Researcher: Which surface of the target, a polyketide cyclase from Eubacteriales, does this antibody Fv cover?

The target sequence is: MAEIICTMEERFPAPVETVWNLVTDLDHWQWRSDLKGLTITGPDTFTEHGRDGFSTRFTITCRKANALWEFTLENENLTGTWRGEFRAVEDGTRVTFTERIQPRKWWMRLFARRYLQSQQRRYFEDLQRTLVNRAP

The starting heavy and light chains are: VH: EVQLVESGGGLVQPGGSLRLSCAASGFTFDDYFLHWVRQAPGKGLEWVAYILNSENNKYYADSVKGRFTISADTSKNTAYLQMNSLRAEDTAVYYCARDSVIIGPGYGFEMTILYWGQGTLVTVSS VL: DIQMTQSPSSLSASVGDRVTITCRASQSIRDDLAWYQQKPGKAPKLLIYSADKLQSGVPSRFSGSRSGTDFTLTISSLQPEDFATYYCQQDDTPSYTFGQGTKVEIK

Modeller: It covers a helical stretch rich in aromatic side chains, including Trp106, Trp107, Phe111 and Tyr115, along with neighbouring strands and loops bearing Asp52, Glu76 and Lys105. Binder residues take the prefix H: or L: and are numbered sequentially along each chain; unprefixed residues are the target's. Every structure and binding effect here is a model's prediction, with no assay behind it.

Researcher: The first round is H:D31S + H:Y107M + L:D32G. H:Asp31 forms a salt bridge with Arg114, as L:Asp32 does with Lys105. H:Tyr107 lies against Thr56, Leu73, Leu78 and Tyr115, and hydrogen-bonds to Glu99 and Gln119. Do these edits undermine what the starting design does well?

Modeller: Yes, predicted binding weakens, and the variant has no reliable pose. Losing the charge pairs or the tyrosine's ring and hydroxyl could each contribute. The start remains the incumbent, our best design so far.

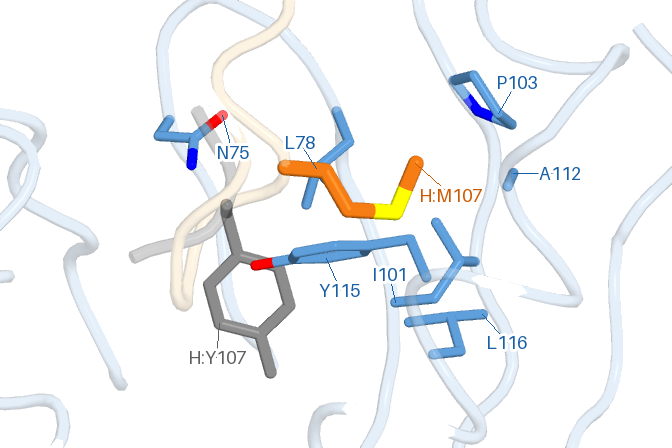
H:Y107M is shown near Asn75, Leu78 and Tyr115, with the old side chain gray, the new one orange and target residues blue. Here and below, any dashes link polar atoms that lie close in one sampled model; a bond that most other predictions lack is treated as absent in the text.

Researcher: Next is H:Y50W + H:L52P + H:F109Y. H:Tyr50 touches Trp106, H:Leu52 touches Leu110, and H:Phe109 nestles among Asn77, Trp107, Met108, Ala112 and Tyr115. Can this variant out-bind the incumbent?

Modeller: No, it is predicted to fall far short, with no dependable placement. Proline may distort CDR-H2, but the edits' effects cannot be separated.

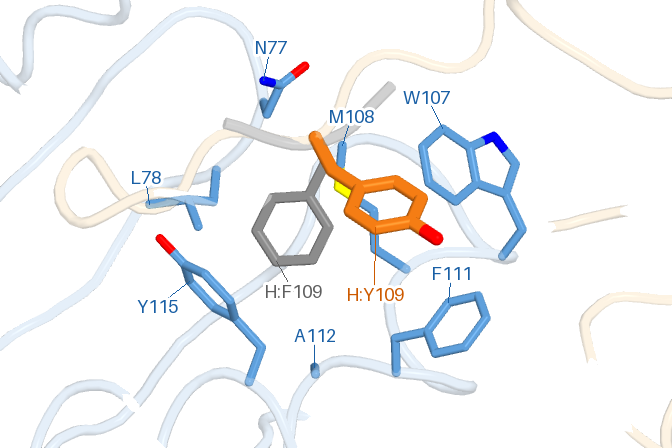
H:F109Y is shown among Trp107, Met108, Phe111 and Tyr115.

Researcher: H:L52N + H:F109Y + H:E110I changes those same leucine and phenylalanine contacts, plus H:Glu110, which only grazes Trp107. Would it be preferred?

Modeller: No, the incumbent is predicted to bind far better, and the variant's pose is uncertain. Adding polar groups beside Leu110 and Met108 may spoil hydrophobic packing, though no edit can be singled out.

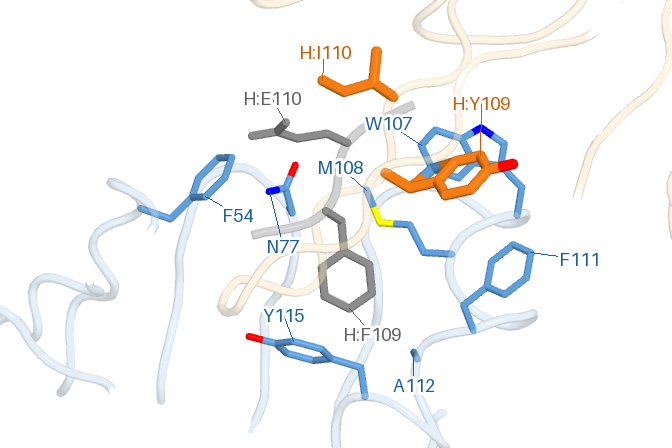
H:F109Y + H:E110I appears with Phe54, Trp107, Met108 and Tyr115.

Researcher: H:Gly106 hydrogen-bonds to Asp52 through its backbone. Is H:G106L expected to enhance or reduce affinity?

Modeller: It is expected to reduce it. No trustworthy pose emerges, but a branched, greasy side chain may fit poorly beside the polar Asp52 and Thr56.

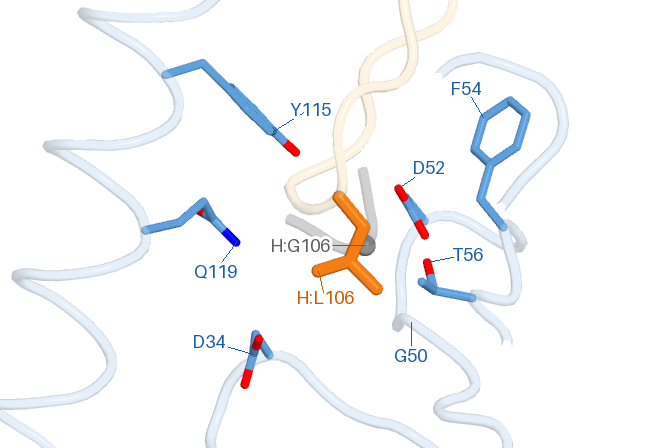
H:G106L is shown near Asp52, Phe54 and Thr56.

Researcher: Now H:F109Y alone, at the ring held among Trp107, Met108, Ala112 and Tyr115. Does it tighten or loosen the modelled complex?

Modeller: It loosens it, leaving the pose unresolved. The only addition is a hydroxyl, which probably lacks room or a partner in this largely nonpolar pocket. The drop is smaller than in the combinations containing it, so their other edits likely cost something too.

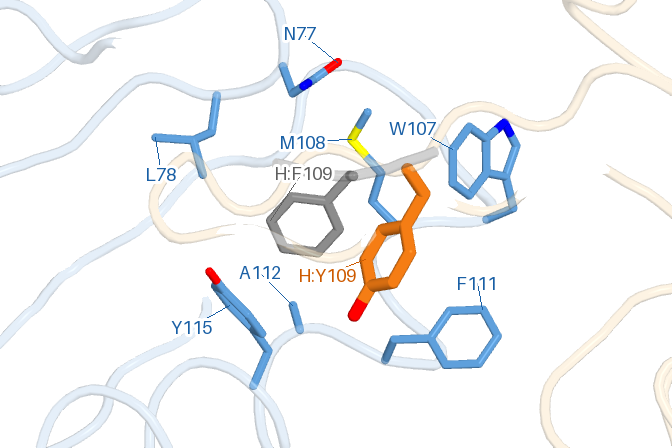
H:F109Y is drawn with Asn77, Leu78, Trp107, Met108 and Ala112.

Researcher: H:Y107H replaces the tyrosine that rests on Leu73 and Leu78 and bonds to Glu99 and Gln119. Does that undermine the incumbent's grip?

Modeller: Yes, severely, in the prediction, and no pose is convincing. Histidine is aromatic but shorter and more polar, so it probably cannot both cover the leucines and reach the hydroxyl's partners.

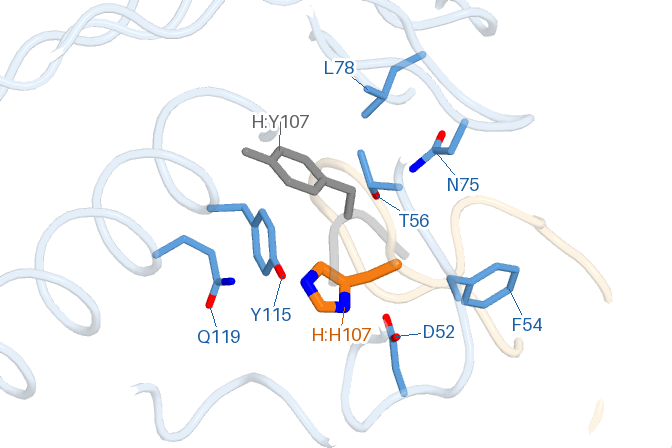
H:Y107H is shown near Thr56, Leu78, Tyr115 and Gln119.

Researcher: H:Gly108 also makes a backbone hydrogen bond to Asp52. Can H:G108W out-bind the incumbent?

Modeller: No, its predicted binding falls short, without a settled pose. The loop runs close to the target here, and may need glycine's small size or backbone freedom.

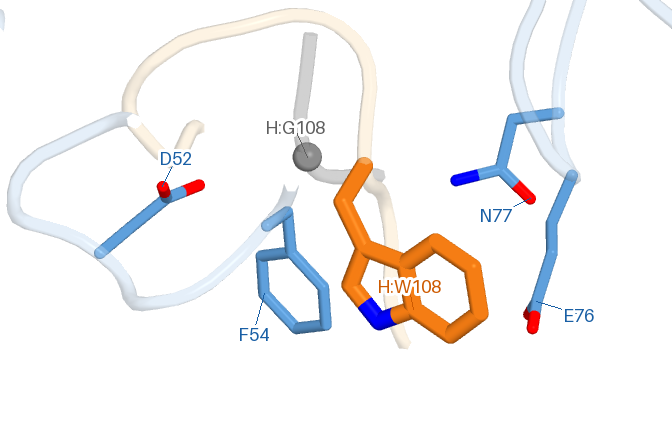
H:G108W appears beside Asp52, Phe54, Glu76 and Asn77.

Researcher: Next is H:L52F + H:P105D + L:R30Y. H:Leu52 touches Leu110. H:Pro105 rests on Asp34 and Asp52, its backbone bonded to Tyr115. L:Arg30 just brushes Glu76 and Arg104. Would this variant be preferred?

Modeller: Yes, it is predicted to bind better and becomes the incumbent. H:Phe52 spans Trp106 and Leu110, although H:Tyr50 loses Trp106. H:Asp105 keeps the Tyr115 bond and adds a backbone bond to Asp52 and a salt bridge with Arg122. L:Tyr30 lies against Glu76 and Arg104. Elsewhere, L:Asp32 pairs with Arg104, L:Lys53 bonds to the Gly53 backbone, and L:Asp91 gains a backbone bond with Lys105. Broader aromatic packing and new charge pairs plausibly help, but the credit belongs to the set.

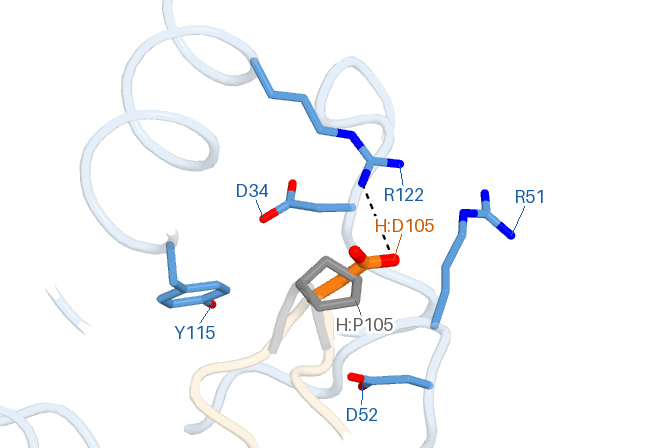
H:P105D is shown with Asp34, Asp52, Tyr115 and Arg122.

Researcher: In that design H:Glu55 leans on Trp106. Is H:E55K expected to be affinity-enhancing or affinity-reducing?

Modeller: It is expected to be enhancing, and is carried forward. H:Lys55 contacts Leu110, and H:Gly106 gains a backbone bond to Asn75. Lysine's long aliphatic stem may suit this hydrophobic patch, but no salt bridge appears, and the contacts explain the gain only partly.

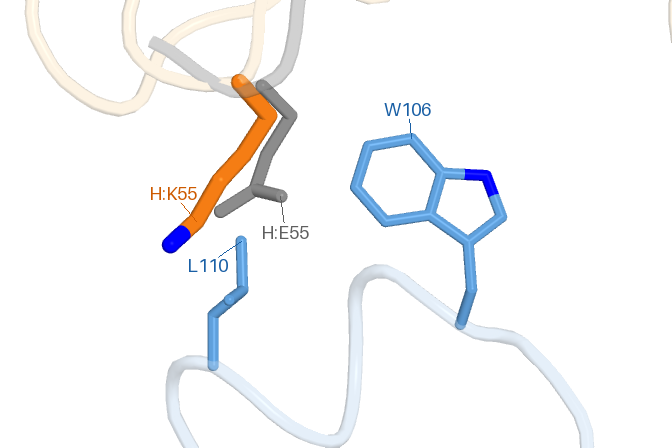
H:E55K is drawn beside Trp106 and Leu110.

Researcher: H:Gly106 now has backbone bonds to Thr56 and Asn75. Does H:G106N tighten or loosen the modelled complex?

Modeller: It tightens it, giving a new incumbent. H:Asn106 hydrogen-bonds to Glu48 and Thr56 and rests on Phe54. The Thr56 backbone bond stays, the Asn75 bond goes, and H:Asp105 settles against Asp52. The site apparently accepts a side chain that satisfies its polar groups, which leucine cannot do, though leucine was tried in an earlier background.

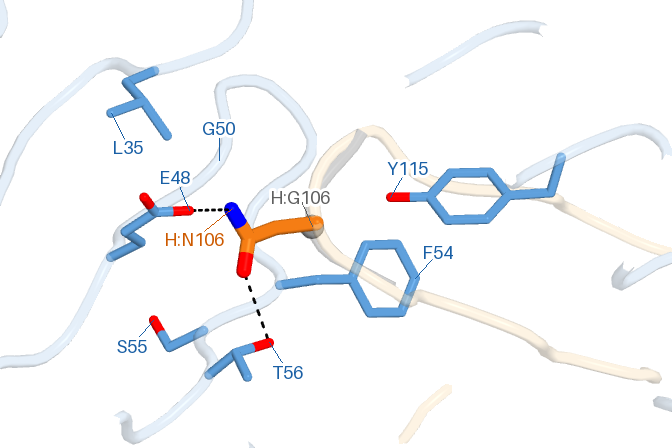
H:G106N is shown among Glu48, Phe54 and Thr56.

Researcher: Take H:F33H + H:F109L + L:D92P. H:Phe33 sits on Trp106 and Trp107, H:Phe109 now also reaches Leu78 and Phe111, and L:Asp92 pairs with Arg104 and Lys105. Does this undermine the incumbent's strengths?

Modeller: Yes, predicted binding drops sharply, with no credible pose, so the edits are discarded. Smaller side chains on the aromatic patch and the lost charge pairing could all matter.

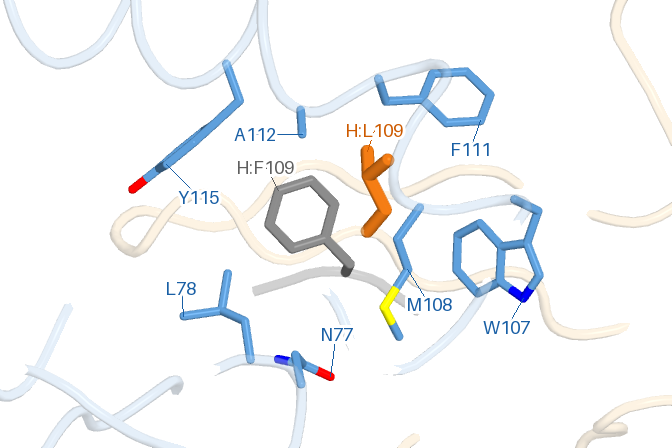
H:F109L is overlaid on the incumbent's pose near Leu78, Trp107, Phe111 and Tyr115.

Researcher: H:Y107L + H:F109I + L:S50I replaces the tyrosine bonded to Glu99 and Gln119, the phenylalanine between Trp107 and Tyr115, and a serine that skims Phe54. Can it out-bind the incumbent?

Modeller: No, it is predicted to fall far short and cannot be placed reliably. Aliphatic side chains offer neither flat rings nor a hydroxyl, so hydrophobicity alone may be insufficient. The serine edit's share is unknown.

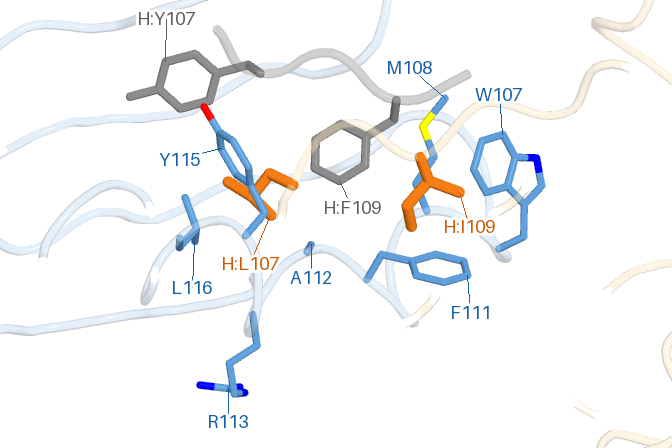
H:Y107L + H:F109I is overlaid on the incumbent's pose near Trp107, Phe111, Ala112 and Tyr115.

Researcher: In H:F52W + H:G104R + H:F109L, H:Phe52 covers Trp106 and Leu110, H:Gly104 lightly touches Asp52, Phe54 and Tyr115, and H:Phe109 fills its pocket beside Met108. Would the variant be preferred?

Modeller: No, the incumbent is predicted to bind much better, and the variant's placement is doubtful. Tryptophan or arginine may crowd the interface while leucine underfills the pocket; this round cannot distinguish these causes.

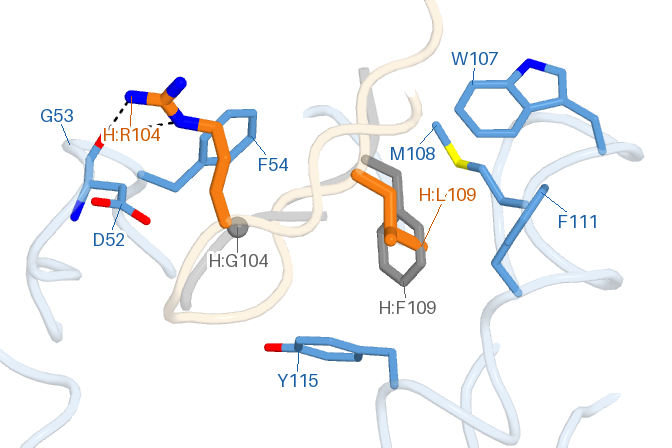
H:G104R + H:F109L appears with Asp52, Phe54, Trp107 and Tyr115.

Researcher: L:Asp91 has a backbone hydrogen bond with Lys105. Is L:D91W expected to enhance or reduce affinity?

Modeller: It is expected to reduce it greatly. L:Trp91 does contact Lys105 and Trp107, with a backbone bond to Trp106. H:Phe33 gains Leu110 and Phe111, and H:Tyr50 regains Trp106. However, H:Phe52 and H:Asn57 lose Trp106, and H:Asp105 loses its packing on Asp52. The bulky ring may shift the whole fit, and it removes a negative charge near Lys105. New contacts need not mean better predicted binding.

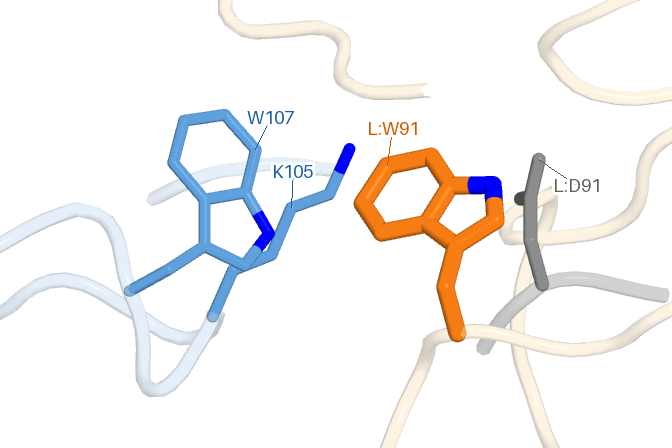
L:D91W is shown beside Lys105 and Trp107.

Researcher: H:Tyr107 in the incumbent lies against Phe58 as well as Leu73 and Leu78, still bonding to Glu99 and Gln119. Does H:Y107N tighten or loosen the modelled complex?

Modeller: It loosens it greatly, and no firm pose results. Asparagine can hydrogen-bond but, like histidine, probably lacks the reach and nonpolar surface this site needs.

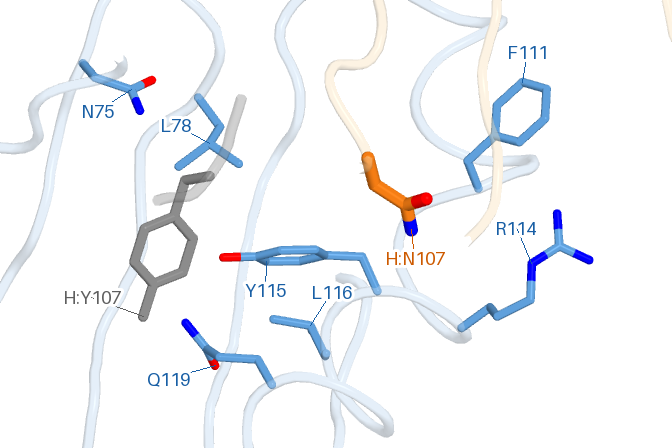
H:Y107N is overlaid on the incumbent's pose near Asn75, Leu78, Tyr115 and Gln119.

Researcher: Which design is best overall?

Modeller: The one carrying H:L52F + H:E55K + H:P105D + H:G106N + L:R30Y. It is predicted to bind far better than the start, with a confidently modelled interface.

Its sequences are: VH: EVQLVESGGGLVQPGGSLRLSCAASGFTFDDYFLHWVRQAPGKGLEWVAYIFNSKNNKYYADSVKGRFTISADTSKNTAYLQMNSLRAEDTAVYYCARDSVIIGDNYGFEMTILYWGQGTLVTVSS VL: DIQMTQSPSSLSASVGDRVTITCRASQSIYDDLAWYQQKPGKAPKLLIYSADKLQSGVPSRFSGSRSGTDFTLTISSLQPEDFATYYCQQDDTPSYTFGQGTKVEIK

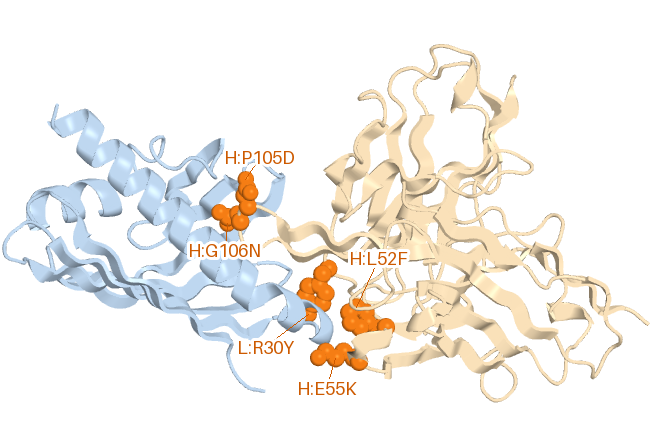
The whole final complex shows the target pale blue, the binder pale orange and the side chains that differ from the start as orange spheres.

Researcher: What does this target want from a binder?

Modeller: The predictions favor a CDR-H3 anchored by H:Tyr107, whose ring packs while its hydroxyl reaches Glu99 and Gln119, and H:Phe109, a plain aromatic ring in a mostly nonpolar pocket. Beside them, they favor a small hydrogen-bonding side chain, H:Asn106, facing Glu48 and Thr56, and glycine at H:108.

The Trp106, Trp107 and Leu110 patch is covered by H:Phe33, H:Phe52 and H:Lys55, which rests on Trp106 in the final model. H:Val101 and H:Ile103 add nonpolar contact with Phe111. Light-chain aspartates, L:Asp32 and L:Asp92, complement Arg104 and Lys105, while H:Asp105 meets Arg122 despite lying near the like charge of Asp52. H:Phe52, H:Asp105 and L:Tyr30 are supported only as a group.

The predictions argue against shortening H:Tyr107, adding a hydroxyl to H:Phe109, placing leucine at H:106, or putting tryptophan at H:108 or L:91.